The target is the bacterial toxin HigB: MCPGLSCRLIIDTCKYTQYTKTVIKTFRHKGLEDFFKQGSKAGIQPPHAGRLRLQLAKLDASKNHQDMNLPGWKLHPLAGNLKDHWAVWVNGNWRLIFTFDNGDAILVDYQDYH

The starting antibody Fv, with each chain numbered sequentially, is: VH: EVQLQQSGPELVKPGASVKISCKASGYDFTDLAINWMKQSPEKSLEWIGEIGTAKGKTTDNQKFKAKATLTVDKSSSTAYMQLKSLTSEDSAVYYCARHFMKYWGQGTSVTVSS VL: DIVLTQSPASLAVSLGQRATISCRASESVTYDDDSLLQWYQQKPGQPPKVLIYAASILNSGVPARFSGSGSGTDFSLNIHPVEEDDIAMYFCQQDYNDPLTFGGGTKLEIK

Computed backbone of the complex, before any changes:
Amino acid sequence: MCPGLSCRLIIDTCKYTQYTKTVIKTFRHKGLEDFFKQGSKAGIQPPHAGRLRLQLAKLDASKNHQDMNLPGWKLHPLAGNLKDHWAVWVNGNWRLIFTFDNGDAILVDYQDYH
Amino acid sequence: EVQLQQSGPELVKPGASVKISCKASGYDFTDLAINWMKQSPEKSLEWIGEIGTAKGKTTDNQKFKAKATLTVDKSSSTAYMQLKSLTSEDSAVYYCARHFMKYWGQGTSVTVSS
Amino acid sequence: DIVLTQSPASLAVSLGQRATISCRASESVTYDDDSLLQWYQQKPGQPPKVLIYAASILNSGVPARFSGSGSGTDFSLNIHPVEEDDIAMYFCQQDYNDPLTFGGGTKLEIK
Repeated sequence: MCPGLSCRLIIDTCKYTQYTKTVIKTFRHKGLEDFFKQGSKAGIQPPHAGRLRLQLAKLDASKNHQDMNLPGWKLHPLAGNLKDHWAVWVNGNWRLIFTFDNGDAILVDYQDYH
Repeated sequence: EVQLQQSGPELVKPGASVKISCKASGYDFTDLAINWMKQSPEKSLEWIGEIGTAKGKTTDNQKFKAKATLTVDKSSSTAYMQLKSLTSEDSAVYYCARHFMKYWGQGTSVTVSS
Repeated sequence: DIVLTQSPASLAVSLGQRATISCRASESVTYDDDSLLQWYQQKPGQPPKVLIYAASILNSGVPARFSGSGSGTDFSLNIHPVEEDDIAMYFCQQDYNDPLTFGGGTKLEIK
């Protein structure tokens, strides 16, 4: 029988896996946060709700930016003051923006890039 | 692990009301909304509505607006659905599910019998 | 409301063969390149379990023998090869518009 700490050390050799739960931790955009947490469309573009729900669900399950590399999402890095941030296309000029800290999505934002 | 535990089976008379509970554990209850579904033998799944867990705001399917009332109690990490003026048409299994539909409760059977 | 029509209502397939389940939406559930359509499996006495989201993205832990395709109004779930564990009801579901709606279901049996 494996004690708790010994099982973690043995897990590396016994195929046991202990994963840190990944979630979206923080938002920069209040309307997007309210949509994600509460389902409110008041602070987002209503036609984007379905796609944002999908993108946020994927992001909530993601460990790094590559997990957001789906067809049509056009995952790309940002530069300047958003170095180390990534974006996917929502519709038109709108982007879902995020970065990762220790496997958690943070500073999630939703902006019109016209 | 994320878990949604629903209250037990209900056998009730026509015209009565019933309140079904859905207790969440394994995550911060206020992080994600709760959905409710009805599944009857003759009809597939029907979405009743969604309730935001921080402020109790709902998005209701108009079909169920007069029948079902959704509430939350943050202090107990519990969502509730009250069904009123019960008829045999309300006999079904009712499910709660976390926002994004990945985690479901075990279901609550409601039988309306004269 | 968006009506989802599944066919067939029931399907009997030999072990190792292909099962194909169809879901037709009364209006498009596709936003640009993303189809906002899920597939669920439900075994007796259990809640539904999501297999596929966005028409074609396999949920974590779902076997690769499940696949989804389609866009706009016409969608398919494929199971190949069919195994005994696949005996269940299958539902499509859209979250393109409120209210969320489900298909009528397809019962899969082994013949």

All structures here, and all calls on whether binding rises, falls or holds, come from computation rather than measurement.

## Heavy L32→W and light Y31→F

Predicted binding for this mutant is stronger than for the starting design. Heavy L32, in CDR-H1, lies against target F36, and the larger tryptophan reaches target K37 as well. In CDR-L1, light F31 keeps the tyrosine's contact with target R51 and N91 but has no hydroxyl to hydrogen-bond to N91.

Broader aromatic contact may outweigh the lost bond, though neither replacement is tested alone. Both carry forward into the template, the best design so far.

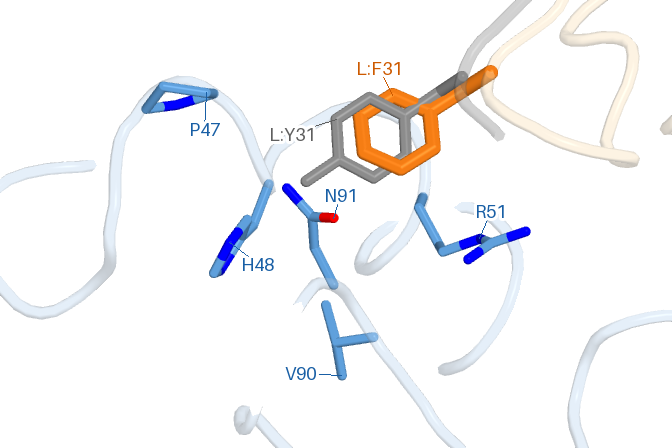
Light Y31→F, with the old side chain in gray, the new one in orange, and target P47, H48, R51, V90 and N91 in blue. These views use one predicted model apiece and draw its polar contacts as dashes; the text goes by what most predictions agree on, which may be fewer bonds.

## Light D33→K and light I57→L

The expected consequence of this pair is strengthened binding. Light D33 in CDR-L1 touches target G72, and the longer lysine extends along the same loop to P71. In CDR-L2, light I57 rests against target L70, whereas leucine only grazes L70 and target L54.

Lysine forms no salt bridge here, so any benefit it brings may come from its hydrocarbon stretch lying beside the proline. The credit cannot be divided, and both replacements join the template.

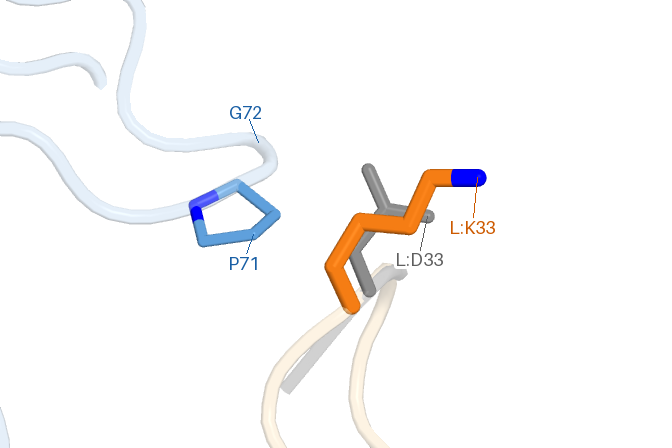
Light D33→K beside target P71 and G72.

## Heavy H99→T and light L36→E

The model suggests that this mutant has far lower affinity than the template. Heavy H99 in CDR-H3 hydrogen-bonds to the backbone of target F36 and touches K37, while light L36 in CDR-L1 covers target G50 and L54.

The mutant cannot be placed reliably, so its contacts are unknown. Threonine may be too short to reach that backbone, and glutamate would bring charge to a nonpolar patch. The template stays.

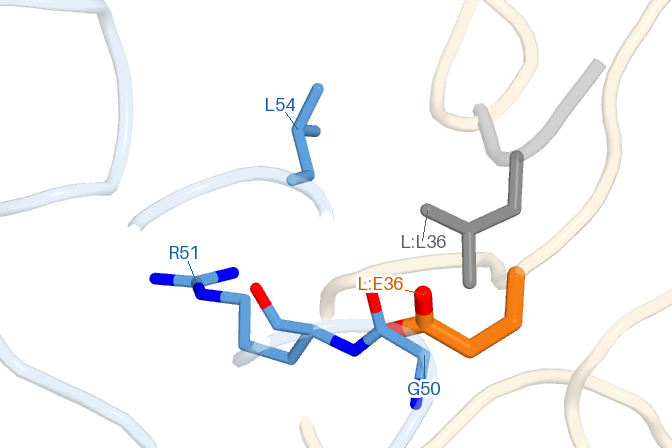
Light L36→E with target G50, R51 and L54.

## Light F31→E

Computed against the template, this replacement is negative for binding. The phenylalanine ring sits against target R51 and N91, but glutamate only brushes them and P47. Neighboring light D32 and K33 also lose some contact.

An acid near an arginine sounds attractive, yet no salt bridge appears. The likely lesson is that this spot benefits more from a broad ring than from a charge, and F31 is kept.

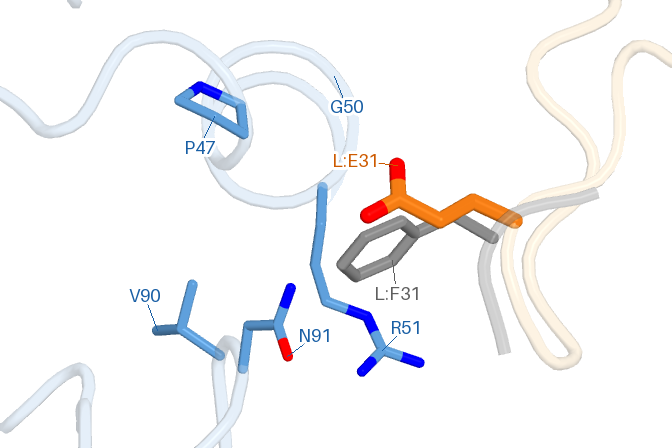
Light F31→E near target P47, G50, R51, V90 and N91.

## Heavy D31→Q

This mutant should bind about as well as the template. Heavy D31 in CDR-H1 makes a backbone hydrogen bond to target Q38, and glutamine keeps it, although heavy H99 slips off target K37. A bond made through the main chain probably explains why the side chain matters little in this swap. The template retains D31.

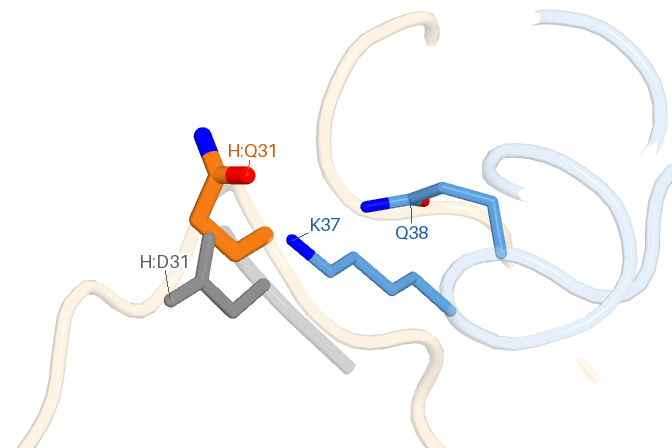
Heavy D31→Q next to target K37 and Q38.

## Heavy D31→M and light K33→I

For complex formation, these replacements are a predicted loss. Heavy M31 preserves the backbone bond to target Q38 and adds contact with K37. Light I33 touches target P71 and G72, just as lysine does.

The contacts do not explain the drop. Both replacements trade a charged side chain for a greasy one, which might suit these sites poorly, but neither is adopted or tested alone.

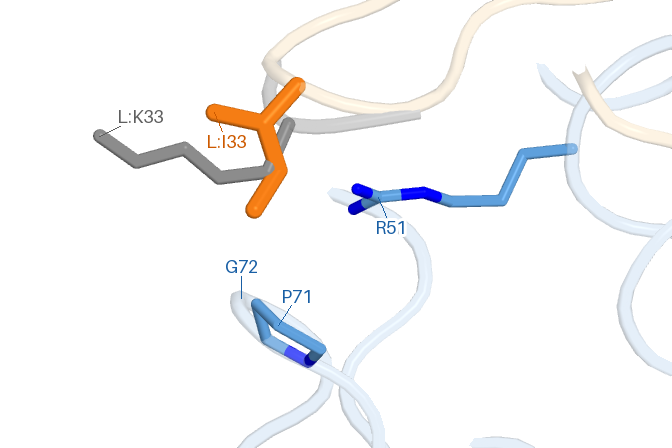
Light K33→I with target R51, P71 and G72.

## Heavy G52→L and light K33→Y

Modelled binding for this mutant is far weaker than for the template. Heavy G52 in CDR-H2 scarcely meets target Q38, and leucine presses against it. Light Y33 keeps target G72 but gives up P71.

The antibody shifts, losing the backbone bond from heavy A54 to target Q38 and the contact between heavy F100 and target A57. One reading is that glycine leaves room that Q38 needs, though the tyrosine may contribute. Both replacements are dropped.

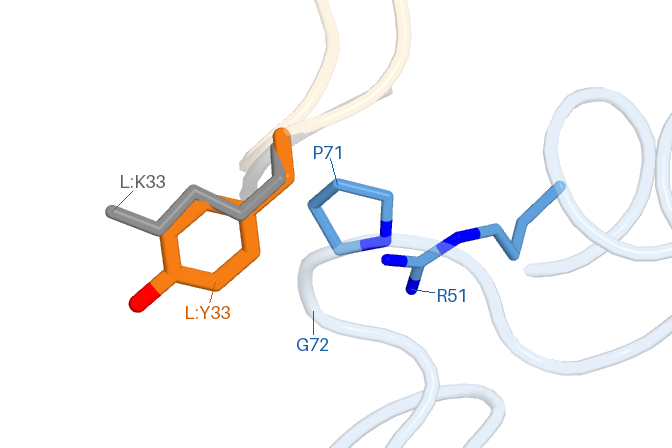
Light K33→Y alongside target R51, P71 and G72.

## Light A54→V

The predicted consequence is greatly weakened binding. Light A54 in CDR-L2 touches target L54, and so does valine. However, light Y53 loses its own contact with that leucine, and light K33 leaves target P71.

This single replacement suggests a tight fit, where even a modest branched side chain can push its neighbors off the target. Alanine stays.

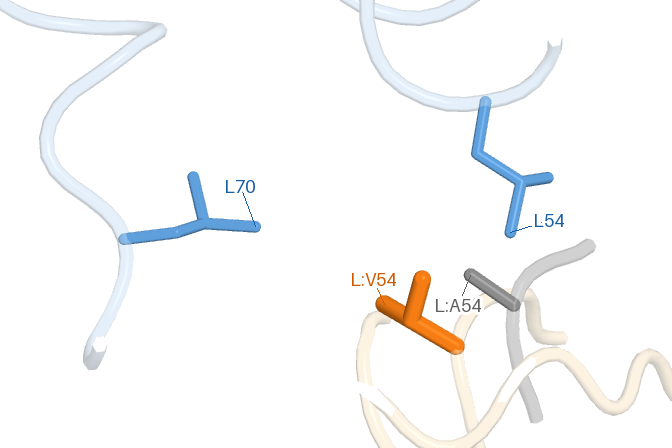
Light A54→V near target L54 and L70.

## Heavy A33→H and heavy F100→R

The model puts this mutant's affinity far below the template's. Heavy A33 in CDR-H1 shares a main-chain hydrogen bond with target K37, whereas histidine bonds to the backbone of target Q38 instead. Heavy F100 in CDR-H3 nestles among target F36, R53 and A57, and arginine loses the R53 contact.

The pose moves, and heavy H99 no longer bonds to target F36. Crowding at heavy 33 and a positive charge near target R53 are both plausible causes. The template is unchanged.

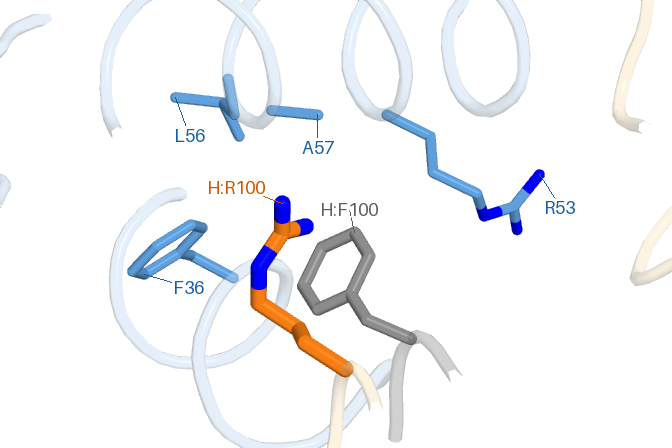
Heavy F100→R among target F36, R53, L56 and A57.

## Light D34→M and light Y53→G

Compared with the template, the computed outcome is negative for binding. Light D34 in CDR-L1 forms a salt bridge with target R51 and a hydrogen bond to W73. Methionine touches both, along with target L54 and Q55, but makes neither polar interaction. Glycine at framework position light 53 removes the ring lying against target L54.

Light D32 also exchanges its salt bridge to R51 for hydrogen bonds. Methionine's wider contact apparently cannot cover these combined losses, so D34 and Y53 stay.

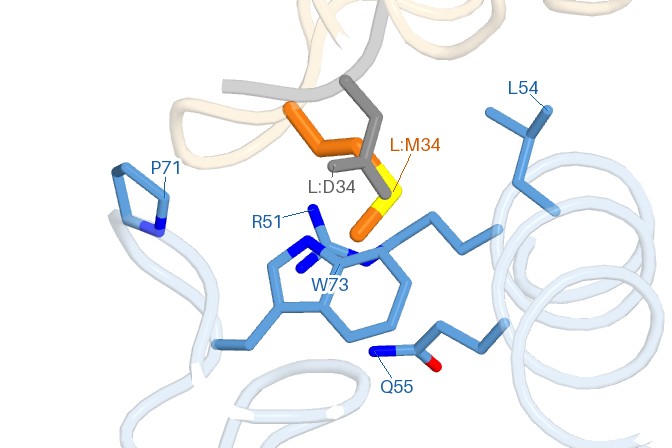
Light D34→M with target R51, L54, Q55, P71 and W73.

## Light D32→G and light L36→Y

This mutant is expected to bind much less tightly than the template. In CDR-L1, light D32 supplies a salt bridge to target R51, and light L36 fits against target G50 and L54.

No trustworthy complex emerges for the mutant. Glycine removes the acid and may loosen the loop, while tyrosine may be too bulky for the leucine's place. Neither is kept.

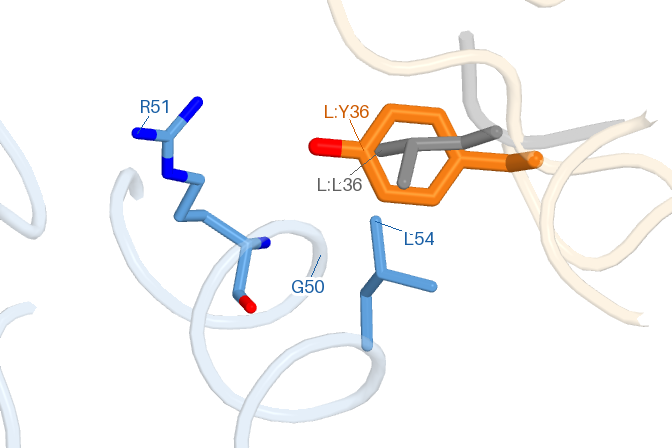
Light L36→Y by target G50, R51 and L54.

## Heavy G52→I and light L36→E

The prediction for complex formation is a large loss. Heavy I52, like glycine, only skims target Q38. Light E36 abandons target G50 and L54 for a salt bridge with R53.

The antibody settles differently and gains further salt bridges, from heavy D31 to target K37 and from heavy K102 to target D60. Meanwhile, heavy T53 and A54 lose their hydrogen bonds to target Q38. New charge pairs seem a poor substitute for the original fit, and the template stands.

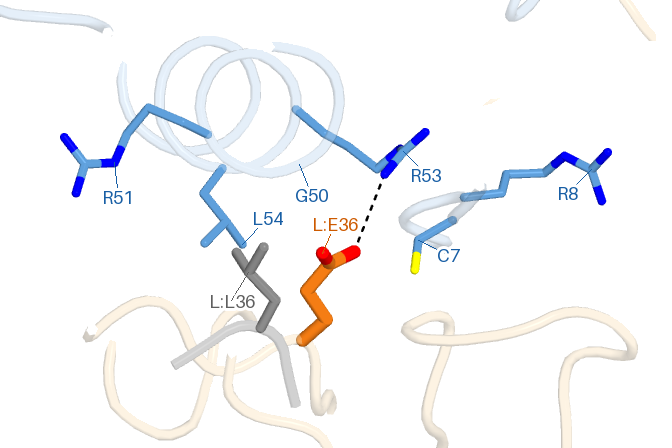
Light L36→E with target C7, R8, G50, R51, R53 and L54.

## Light F31→R and light S60→L

Computed binding strength here is far lower than for the template. Light R31 leaves target R51 and N91 and hydrogen-bonds to the backbone of P47. Light S60 in CDR-L2 has no lasting contact, while leucine reaches target Y19.

The binding geometry changes, and light D32 loses its salt bridge to target R51. Repulsion between the arginines could contribute, and losing the ring fits the earlier glutamate result, but L60 may share responsibility. Both are discarded.

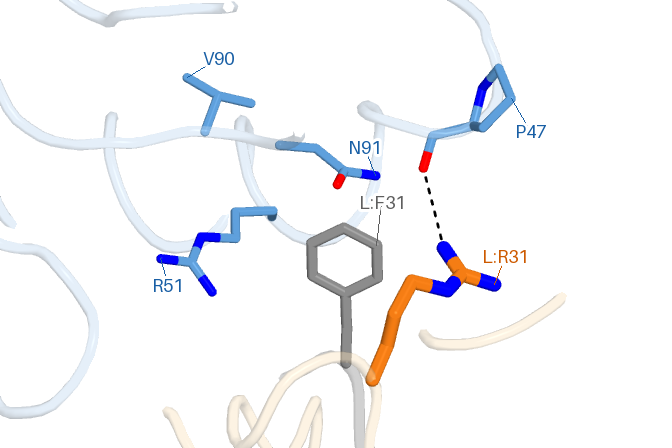
Light F31→R near target P47, R51, V90 and N91.

## Heavy H99→R

The modelled consequence of this replacement is strengthened binding. Histidine bonds to the backbone of target F36 and touches K37. Arginine retains those interactions, adds a hydrogen bond to the backbone of F35, and extends across Q38 and G39.

These residues lie at the end of a helix, where exposed carbonyls suit a long, positively charged hydrogen-bond donor. That probably outweighs the like charge of nearby target R53. Heavy R99 enters the template.

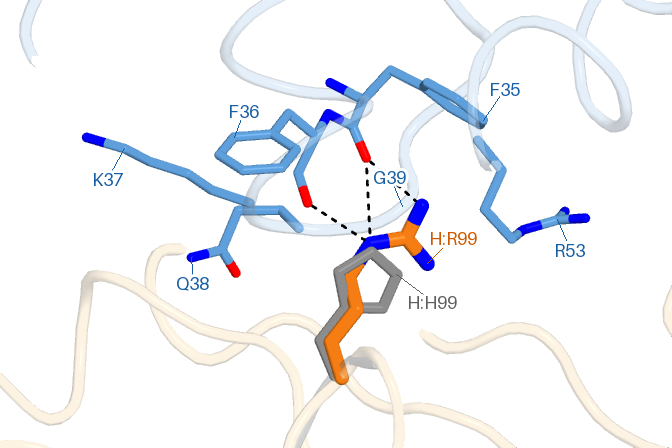
Heavy H99→R with target F35, F36, K37, Q38, G39 and R53.

## Heavy R99→T and light L36→R

The model suggests that this pair leaves affinity far lower than before, and it finds no dependable pose. Threonine presumably cannot reach the backbone of target F35 and F36 as heavy R99 does. Light R36 would replace the leucine over target G50 and L54 with a positive charge near R51 and R53. Either could be responsible, and the template is retained.

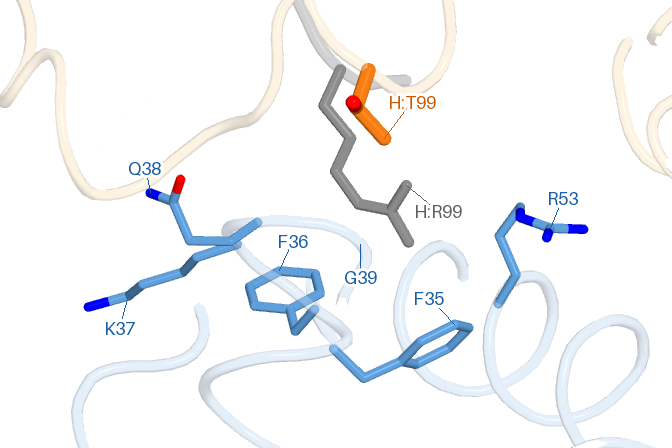
Heavy R99→T, overlaid on the template's pose, with target F35, F36, K37, Q38, G39 and R53.

## The resulting design and what HigB favors

The best design carries heavy L32→W and H99→R with light Y31→F, D33→K and I57→L. It has a confidently modelled interface and is predicted to bind far better than the start.

Its sequence is: VH: EVQLQQSGPELVKPGASVKISCKASGYDFTDWAINWMKQSPEKSLEWIGEIGTAKGKTTDNQKFKAKATLTVDKSSSTAYMQLKSLTSEDSAVYYCARRFMKYWGQGTSVTVSS VL: DIVLTQSPASLAVSLGQRATISCRASESVTFDKDSLLQWYQQKPGQPPKVLIYAASLLNSGVPARFSGSGSGTDFSLNIHPVEEDDIAMYFCQQDYNDPLTFGGGTKLEIK

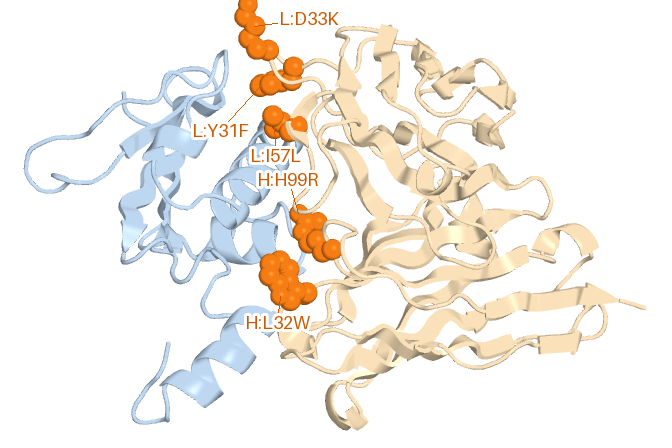
The whole final complex, with HigB in pale blue, the antibody in pale orange and the changed side chains as orange spheres.

Around target F35 to G39, the predictions favor a long hydrogen-bond donor at heavy 99, with arginine the one improvement shown in isolation. They also favor aromatic rings at heavy 32 and 100 against target F36, and small residues at heavy 33 and 52 beside the hydrogen bonds to target K37 and Q38. Heavy 31 accepts either aspartate or glutamine.

Around target R51, they favor a ring at light 31 and acids at light 32 and 34, with lysine at light 33 along target P71 and G72. Target L54 is best met by light L36, Y53 and a small A54. Light D95 and D98, never varied, pair with target R53 and K41.

The predictions argue against charge at light 31, branching at light 54, and charge or extra bulk at light 36, although light 36 only ever changes alongside another position. Added contacts or salt bridges are not favored when they displace this fit.